The target is a DUF424 domain-containing protein from an unclassified member of Candidatus Altiarchaeales, a group of archaea. The binder is a nanobody. All the structures and binding effects below are computed, so they are best read as reasonable guesses rather than measurements. Numbering runs sequentially along each chain.

Target sequence: MVYTKIHRSGGEVLLAVCDKEIVGEKLGDKDLVLEVKESFYKGDLIGIDEAIGLMENATIVNMVGNRIVAAAVDAGIITEKNTMEISGVKHAQIAFMI

Starting nanobody: QVQLQESGGGLVQAGGSLTLSCAVSGLTFFFRLRGWFRQAPGKEREFVAAIDLEDDSTYYTDSVKGRFTISRDNAKNTVFLQMNSLKPEDTAVYYCAAGTGFGLVATSNPRYYLYWGQGTQVTVSS

Backbone model:
Amino acid sequence: MVYTKIHRSGGEVLLAVCDKEIVGEKLGDKDLVLEVKESFYKGDLIGIDEAIGLMENATIVNMVGNRIVAAAVDAGIITEKNTMEISGVKHAQIAFMI
Amino acid sequence: QVQLQESGGGLVQAGGSLTLSCAVSGLTFFFRLRGWFRQAPGKEREFVAAIDLEDDSTYYTDSVKGRFTISRDNAKNTVFLQMNSLKPEDTAVYYCAAGTGFGLVATSNPRYYLYWGQGTQVTVSS
């Protein structure tokens, strides 16, 4: 299960996705911090396969969590080269060319 | 359509100054992070400076601290890089870039920047 939230502005559709268990956490150290803010990520709670399907309709995807990132790689949406890791937690951000 | 357009590059003598500008259009409020990167021939693109448009927090690579200043003009959606005390090693193509900034306090990693300009050449002669 992952949280998903759709943000719309000016023709852009941003899908924010995070693994359920990390919402609200601050990851990293004093030099680099990734904050999994509830206001940005905490929307509908859905299955990972459903979240992958929603990415087809987004112009930007911002994802945080080892489960959702692994699923996105397996689905061919991103590659390992697109991913980054902070404190053992993977994340990726991608814009689709339209 | 998103567009980032750099200007202000050119040839300058060592010790001189230049101001680079980056005009931004088509970006939503999601893209609050602005960065300057540079790439010299035969080298990888490197971070120079960034500003978070939400709170005006600024970030600089060590080699430019005290010499370069990043700033912005809200009314014109423009970001500037003031470059003083220029050195031959500052010679590069300078790129403006935009990222969302969400979930990140500071970043020198180009992967956090989703849109990029075409670049402007800065050449510093000795």
């Amino acid at each position: 299960m992952v949280y998903t939230k759709i943000h719309r502005s000016g023709g852009e559709v941003l899908l924010a996705v995070c693994d359920k268990e990390i919402v609200g956490e601050k990851l990293g150290d004093k030099d680099l911090v990734l904050e999994v803010k509830e206001s940005f990520y905490k929307g509908d709670l859905i299955g990972i396969d459903e979240a992958i399907g929603l990415m087809e309709n987004a112009t930007i995807v911002n994802m945080v969590g080892n489960r959702i990132v692994a699923a996105a790689v397996d689905a061919g949406i991103i590659t390992e080269k697109n991913t980054m890791e902070i404190s053992g937690v993977k994340h990726a951000q991608i814009a689709f060319m339209i | 359509q998103v567009q980032l357009q750099e200007s202000g590059g050119g040839l300058v003598q060592a010790g001189g100054s230049l101001t680079l500008s980056c005009a931004v259009s088509g970006l939503t409020f999601f893209f609050r992070l602005r960065g300057w990167f540079r790439q010299a021939p035969g080298k990888e693109r490197e971070f120079v400076a960034a500003i978070d448009l939400e709170d005006d927090s600024t970030y600089y690579t060590d080699s430019v601290k005290g010499r370069f200043t990043i700033s912005r003009d809200n009314a014109k959606n423009t970001v500037f890089l003031q470059m003083n005390s220029l050195k031959p090693e500052d010679t590069a193509v300078y790129y403006c870039a935009a990222g969302t900034g969400f979930g990140l306090v500071a970043t020198s990693n180009p992967r956090y920047y989703l849109y990029w300009g075409q670049g402007t050449q800065v050449t510093v002669s000795s």

The starting design was modelled with its first and third loops against the target. In the first loop, the binder's Thr28 and Phe30 lay along the target strand around Ser9, with Phe30 also reaching His7, Arg8 and Leu14. Phe31 touched the target's Ile60, and Arg32 sat near Lys37, a like charge. In the third loop, Thr100 hydrogen-bonded to the target's Gln93, Phe102 rested on Phe40, and Gly103 paired backbone to backbone with Glu35. Farther along, Asn109, Arg111 and Tyr112 gathered around Met84, with Tyr112 also hydrogen-bonding to His91. Leu114 touched Gln93. This was the first baseline.

## Mutant 1: V105W

V105W, in the middle of the third loop, gave a large predicted gain and became the baseline. Val105 had only grazed the target's Val33. Trp105 covered Leu32, Val33, Leu34, Glu85, Ile86 and His91, and formed a backbone pair with Val33. The binding pose shifted, and the binder's Asp52 and Asp55 gained salt bridges to the target's Lys37, while Arg111 lost its hydrogen bond to the backbone of Thr83. The likely reason for the gain is size: a broad aromatic side chain can cover far more of this largely greasy surface than valine.

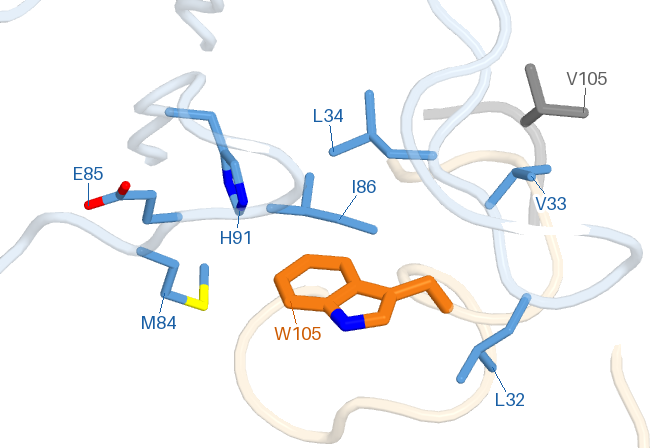
V105W, with the old side chain in gray, the new one in orange and the target's Leu32, Val33, Leu34, Met84, Glu85, Ile86 and His91 in blue; the old binder is laid onto the new pose. Dashes in these pictures mark polar contacts in a single prediction; the text counts only contacts that most of the models share.

## Mutant 2: L104V/W105Y

L104V/W105Y was predicted to be severely damaging, so the baseline stood. Leu104 had rested on the target's Asp31 and Leu32; Val104 kept only its backbone pair with Val33. Tyr105 still touched Val33, Leu34, Ile86 and His91, and gained a hydrogen bond to His91, but it lost Leu32 and Glu85. The pose moved again, and Phe30 lost its contact with the target's Arg8. Both new side chains were smaller than the old ones, which may explain the loss, though the pair cannot be separated.

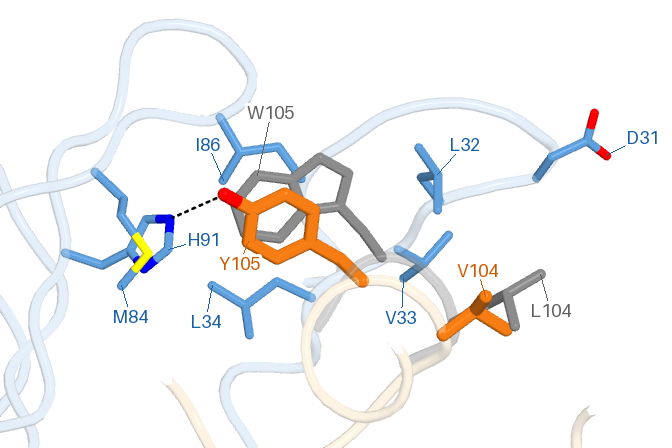
L104V and W105Y beside the target's Asp31, Leu32, Val33, Leu34, Met84, Ile86 and His91.

## Mutant 3: L104T

Predicted binding was weaker with L104T alone, and the mutation was not kept. The backbone pair with the target's Val33 survived, and the Thr104 side chain added hydrogen bonds to the backbone of Asp31 and Val33. What disappeared was leucine's contact with Asp31 and Leu32. Threonine is smaller and more polar, and its new hydrogen bonds apparently did not repay the lost greasy contact. Elsewhere, the binder's Tyr59 lost a hydrogen bond to Glu35.

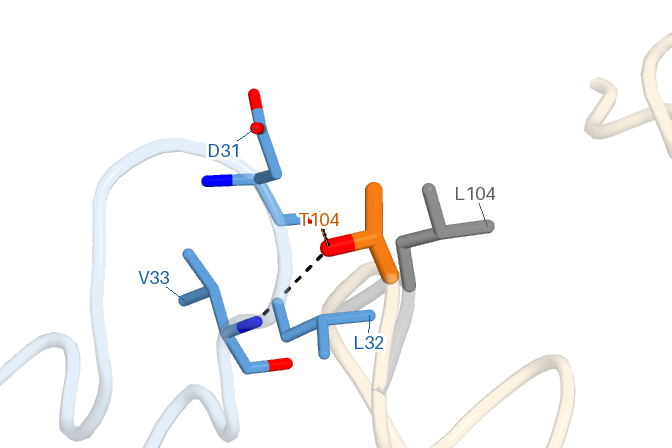
L104T beside the target's Asp31, Leu32 and Val33.

## Mutant 4: R111S

R111S, late in the third loop, was predicted to be tolerated, with binding about unchanged; the baseline stayed as it was. In that baseline, Arg111 touched only the target's Met84. Ser111 gave up that contact and merely brushed Gln93. The arginine's charge had no partner on the target here, which may be why removing it cost so little.

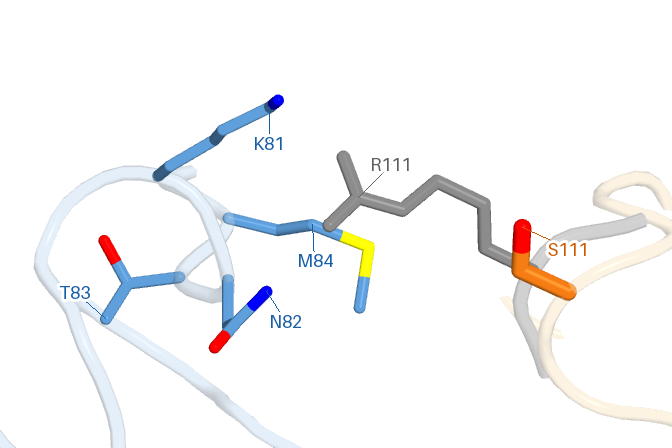
R111S beside the target's Lys81, Asn82, Thr83 and Met84.

## Mutant 5: L104T/Y112Q

L104T/Y112Q brought a large predicted loss and was dropped. Thr104 made the same exchange as before, trading contact with the target's Asp31 and Leu32 for hydrogen bonds to backbone. Tyr112 had rested on Met84 and His91 and hydrogen-bonded to His91. Gln112 kept a hydrogen bond to His91 and added one from its own backbone to Gln93, but the contact with Met84 was gone. L104T alone had done less harm, so Y112Q probably added to the damage, perhaps because glutamine is too polar to replace the ring against Met84. The salt bridges from Asp52 and Asp55 to Lys37 were also lost.

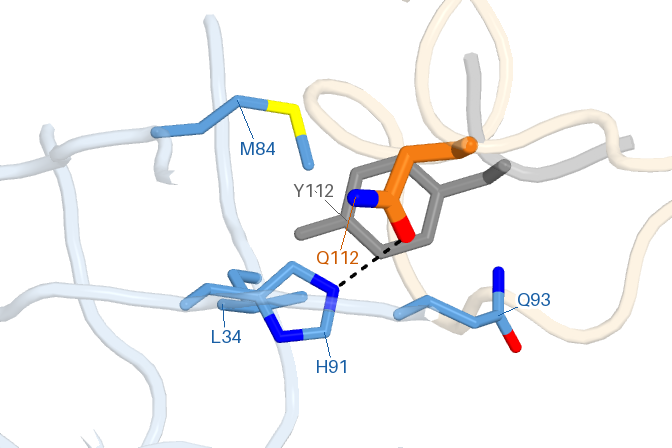
Y112Q beside the target's Leu34, Met84, His91 and Gln93.

## Mutant 6: F31Y/T100I

F31Y/T100I was predicted to be advantageous and became the new baseline. In the first loop, Tyr31 kept Phe31's contact with the target's Ile60 and added contact and a hydrogen bond with Glu12. At the start of the third loop, Thr100 had hydrogen-bonded to Asn62 and Gln93 and touched Phe40. Ile100 gave up those side-chain hydrogen bonds, rested on Leu14 and Phe40, and bonded to Gln93 through its backbone. A greasier side chain plausibly suits Leu14 and Phe40, but the two mutations came together and neither can claim the gain. The Asp52 salt bridge to Lys37 was lost.

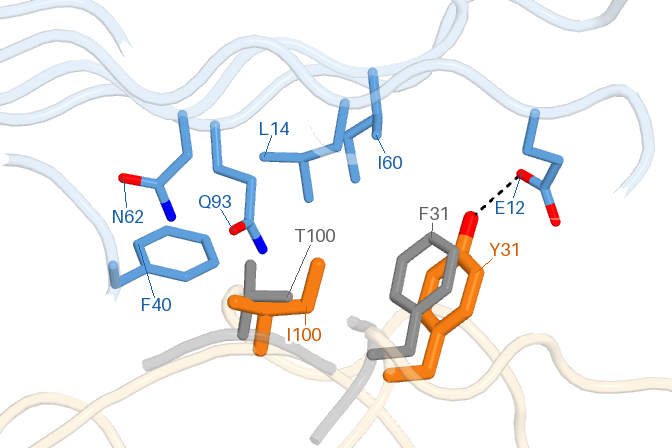
F31Y and T100I beside the target's Glu12, Leu14, Phe40, Ile60, Asn62 and Gln93.

## Mutant 7: L104T

On the new baseline, L104T was again predicted to be damaging, and leucine stayed. The local exchange was the same: contact with the target's Asp31 and Leu32 gave way to side-chain hydrogen bonds to the backbone of Asp31 and Val33. This time Ile100 also lost Leu14, Phe30 lost Ile60, and Asp55 lost its salt bridge to Lys37. The repeat supports the earlier inference that greasy contact counts for more here than the added hydrogen bonds.

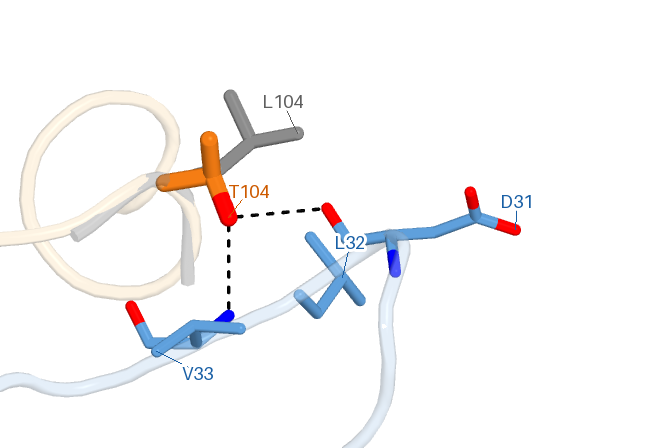
L104T, on the later baseline, beside the target's Asp31, Leu32 and Val33.

## Mutant 8: F30D/L114Y

F30D/L114Y was predicted to destabilize the complex strongly, and was rejected. Phe30, in the first loop, had rested on the target's His7, Ser9, Glu12, Leu14 and Ile60; Leu114, at the far end of the third loop, had only light contact with Ile60, Gln93 and Ala95. Neither replacement could be placed reliably, so new contacts cannot be described. An acidic side chain seems a poor exchange for a ring beside Leu14, Ile60 and the acidic Glu12, but the share due to L114Y is unknown.

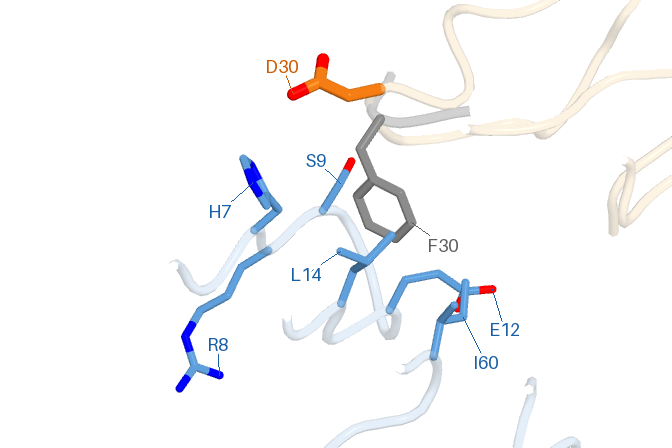
F30D beside the target's His7, Arg8, Ser9, Glu12, Leu14 and Ile60.

## Mutant 9: T28A

T28A, in the first loop, gave a predicted gain and was carried forward. Thr28 had touched the target's Ser9, whereas Ala28 touched Glu12. The neighboring Phe29 gained a hydrogen bond from its backbone to Ser9. The smaller side chain may have let the loop settle better there, though the contacts give only a partial explanation.

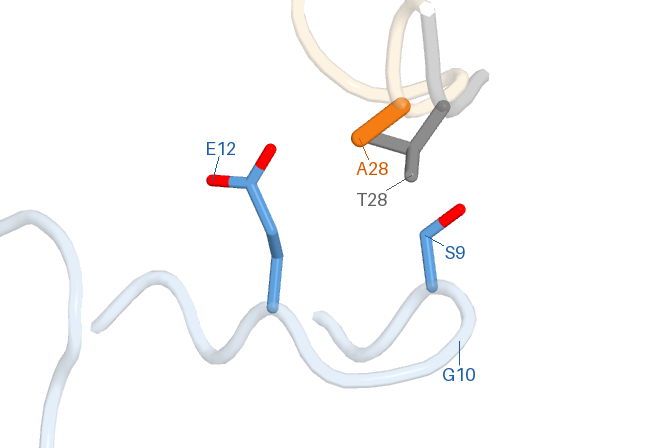
T28A beside the target's Ser9, Gly10 and Glu12.

## Mutant 10: A106S/R111N

Predicted binding was far weaker with A106S/R111N, and the baseline was unchanged. Ala106 had barely met the target's Val33; Ser106 rested on Leu34. Arg111, which in this baseline hydrogen-bonded to the backbone of Lys81 and touched Met84, became an asparagine that kept only Met84. These changes look too small to account for so large a loss. R111S had been tolerated earlier, but on a different baseline, so the blame cannot be assigned.

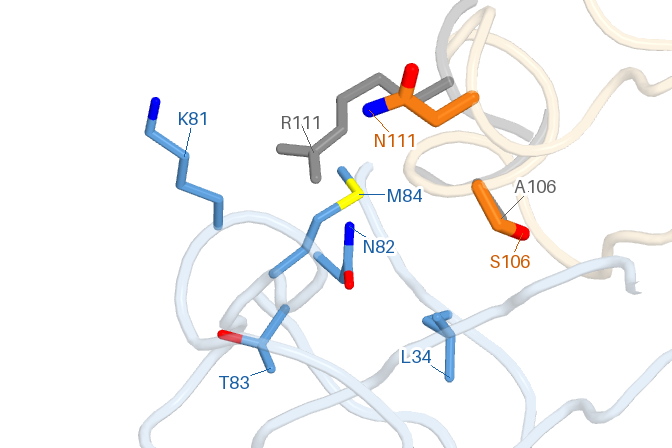
A106S and R111N beside the target's Leu34, Lys81, Asn82, Thr83 and Met84.

## Mutant 11: F29G/Y112L

F29G/Y112L was predicted to stabilize the complex further, and it replaced the baseline. Phe29 had touched the target's Ser9 and bonded to it through its backbone; Gly29 kept that backbone bond without the side chain. Leu112 lost tyrosine's hydrogen bond to His91 but still rested on Met84 and His91, and added contact with Gln93 and a backbone hydrogen bond to it. Leucine's greasy side chain is a natural match for Met84, though the gain belongs to the pair.

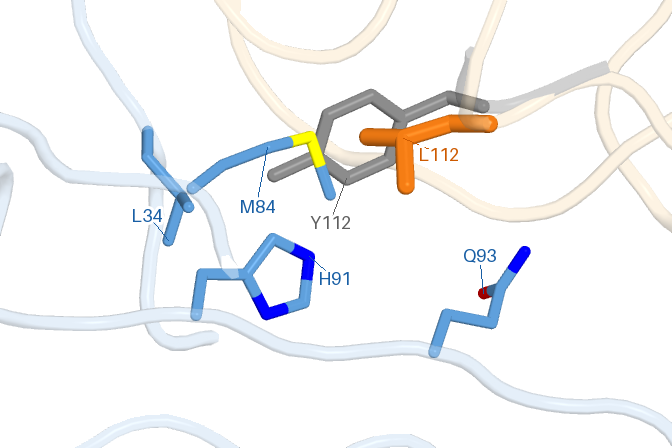
Y112L beside the target's Leu34, Met84, His91 and Gln93.

## Mutant 12: I100L

I100L was predicted to be severely damaging, so isoleucine stayed. Ile100 had rested on the target's Leu14 and Phe40, and Leu100 could not be placed with any certainty. Leucine is as greasy as isoleucine and about the same size, so neither property explains the loss. The difference lies in where the side chain branches, which suggests that shape matters here.

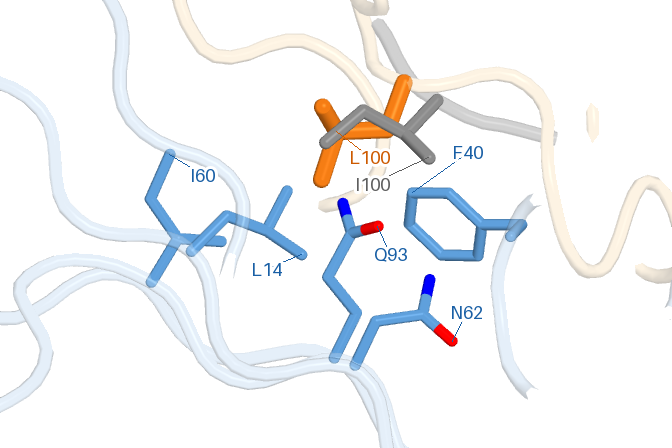
I100L beside the target's Leu14, Phe40, Ile60, Asn62 and Gln93.

## Mutant 13: I100P

I100P also carried a large predicted loss, and the baseline held. The contacts of Ile100 with the target's Leu14 and Phe40 had no dependable replacement, because the position of Pro100 was uncertain. Proline is greasy but rigid, and it cannot donate a backbone hydrogen bond. Whether that caused the loss cannot be read from the contacts.

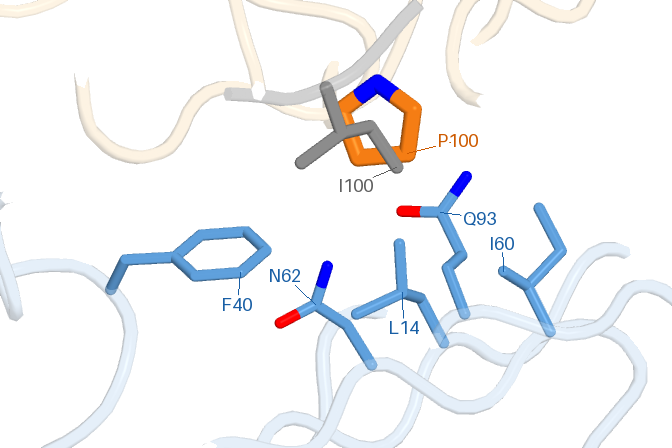
I100P beside the target's Leu14, Phe40, Ile60, Asn62 and Gln93.

## Mutant 14: I100S

With I100S, predicted binding was again much weaker, and the mutation was discarded. Ser100 still touched the target's Phe40 but no longer reached Leu14, and Phe30 lost its contact with Val13. A salt bridge from Asp52 to Lys37 appeared without rescuing the mutant. Serine is small and polar, a likely poor fit for a greasy spot.

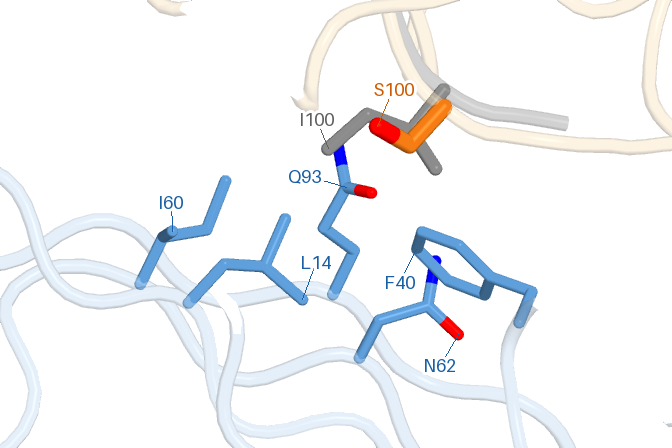
I100S beside the target's Leu14, Phe40, Ile60, Asn62 and Gln93.

## Mutant 15: G29D/G103K

G29D/G103K was predicted to be highly damaging, and neither mutation was kept. Gly29 had bonded through its backbone to the target's Ser9, and Gly103 had lightly touched Val33 and Glu35. Neither new side chain had a trustworthy position. Lysine's charge could in principle suit Glu35, so charge alone does not explain the result; the bulk of two larger side chains may have been the problem.

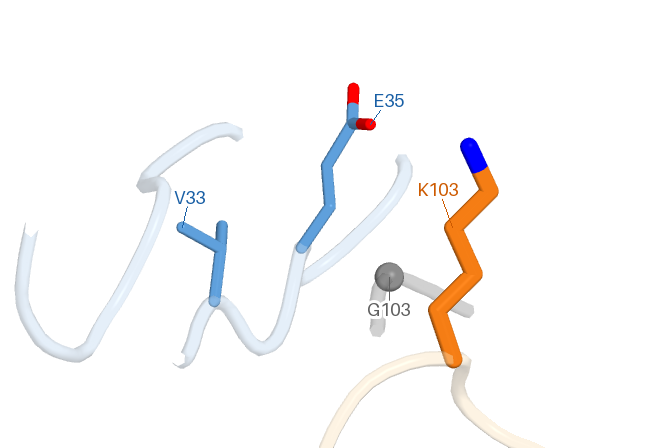
G103K beside the target's Val33 and Glu35.

## Mutant 16: D55W/W105L

D55W/W105L led to a large predicted loss, leaving the baseline in place. Asp55, in the second loop, had formed a salt bridge with the target's Lys37, which Trp55 could only touch. Leu105 kept the backbone pair and contact with Val33 but lost Leu32, Leu34, Met84, Ile86 and His91. Leucine is much smaller than tryptophan, so lost coverage is a likely part of the cause, alongside the lost salt bridge.

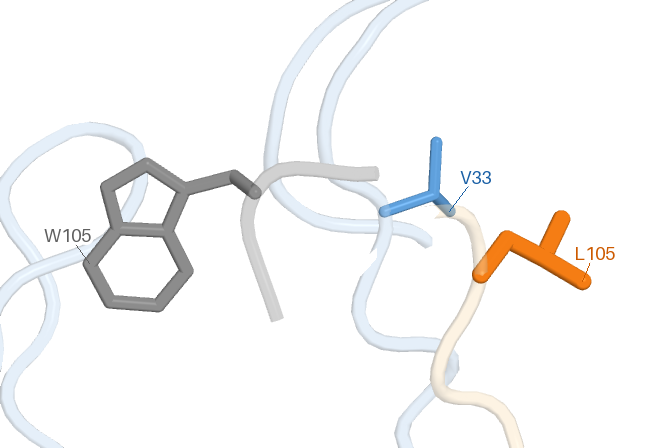
W105L beside the target's Val33, with the old binder laid onto the new pose.

## Mutant 17: A28S/F102I

A28S/F102I was predicted to weaken binding greatly, and it was set aside. Ser28 stayed against the target's Glu12 and gained a hydrogen bond to it. Phe102 had rested on Glu35, Lys37, Phe40 and Tyr41 and paired backbone to backbone with Glu35; Ile102 retained only Phe40. The backbone bond from Gly29 to Ser9 and the Asp55 salt bridge to Lys37 also went. Losing the broad aromatic ring at 102 is a plausible cause, but A28S was not tested alone.

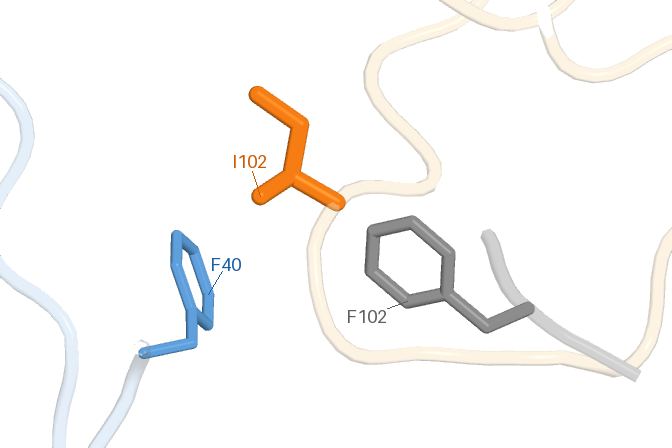
F102I beside the target's Phe40, with the old binder laid onto the new pose.

## Mutant 18: G29L

G29L was predicted to be neutral, and glycine was retained. Leu29 kept the backbone hydrogen bond to the target's Ser9, and its side chain made no contact of note. Since the bond comes from the backbone, it is unsurprising that a greasy side chain changed little.

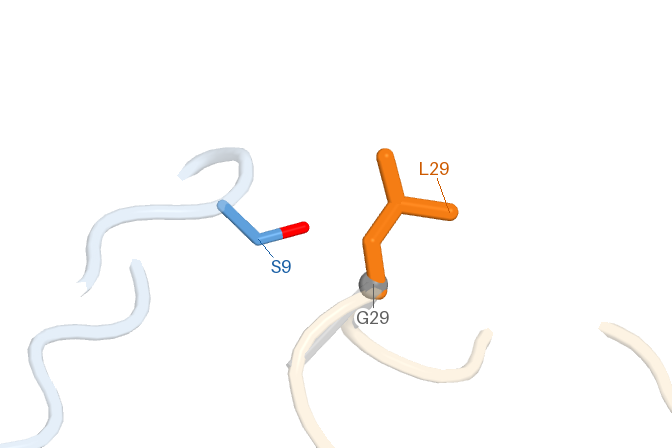
G29L beside the target's Ser9.

## Mutant 19: S108N

S108N, in the third loop, was predicted to be severely damaging, and serine remained. Ser108 had only skimmed the target's Leu32, and Asn108 had no reliable placement. Asparagine is larger, and there may be little room for it, but the contacts do not explain so large an effect.

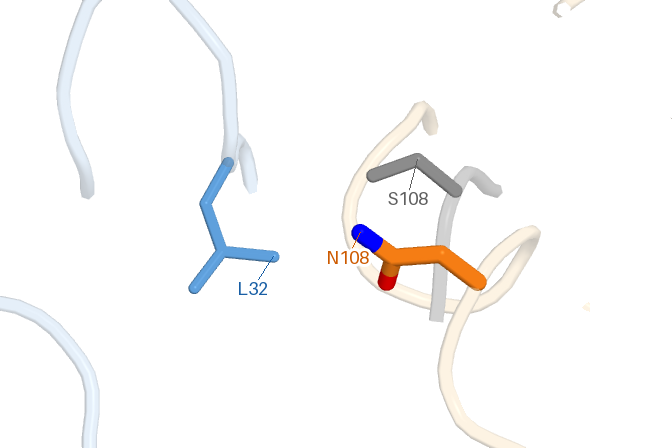
S108N beside the target's Leu32.

## The final design

The best design was the baseline set by F29G/Y112L. It carried T28A, F29G, F31Y, T100I, V105W and Y112L, and its predicted binding was far stronger than that of the starting nanobody.

Final nanobody: QVQLQESGGGLVQAGGSLTLSCAVSGLAGFYRLRGWFRQAPGKEREFVAAIDLEDDSTYYTDSVKGRFTISRDNAKNTVFLQMNSLKPEDTAVYYCAAGIGFGLWATSNPRLYLYWGQGTQVTVSS

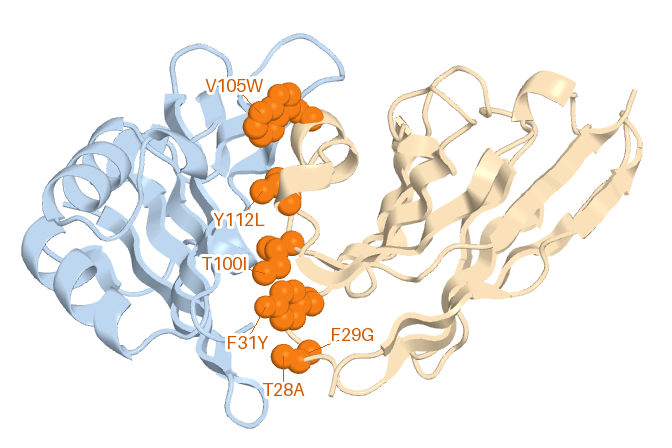
The whole final complex, with the target in pale blue, the binder in pale orange and the side chains that differ from the start as orange spheres.

## What this target wants from a binder

The predictions favored a third loop that lays large, greasy side chains along the target's 31–35 stretch and across to Met84, Ile86 and His91. Trp105 was the centerpiece. Tyrosine and leucine both fared much worse there, though each came with a second mutation. Leu104 beside Asp31 and Leu32 was favored over threonine on two baselines.

Position 100, against Leu14 and Phe40, favored isoleucine, and leucine, proline and serine each failed alone. Greasiness was therefore not enough. Phe102, around Phe40 and Tyr41, looked worth keeping, although its replacement was tested only in a pair. At 112, near Met84 and His91, leucine appeared in a successful pair and glutamine in a poor one.

In the first loop, the predictions favored a small alanine at 28 and, less certainly, an aromatic ring at 30. Position 29 accepted glycine or leucine, while aspartate was part of a failed pair. Asp55 offered a salt bridge to Lys37 that seemed worth preserving.

The predictions advise against polar or charged replacements in the greasy contacts, and against assuming that an extra hydrogen bond will repay lost coverage. They also urge caution at lightly touching positions: S108N was costly, and G103K and A106S each belonged to a failed pair. Arg111 could become serine on an early baseline, but that freedom was not confirmed later.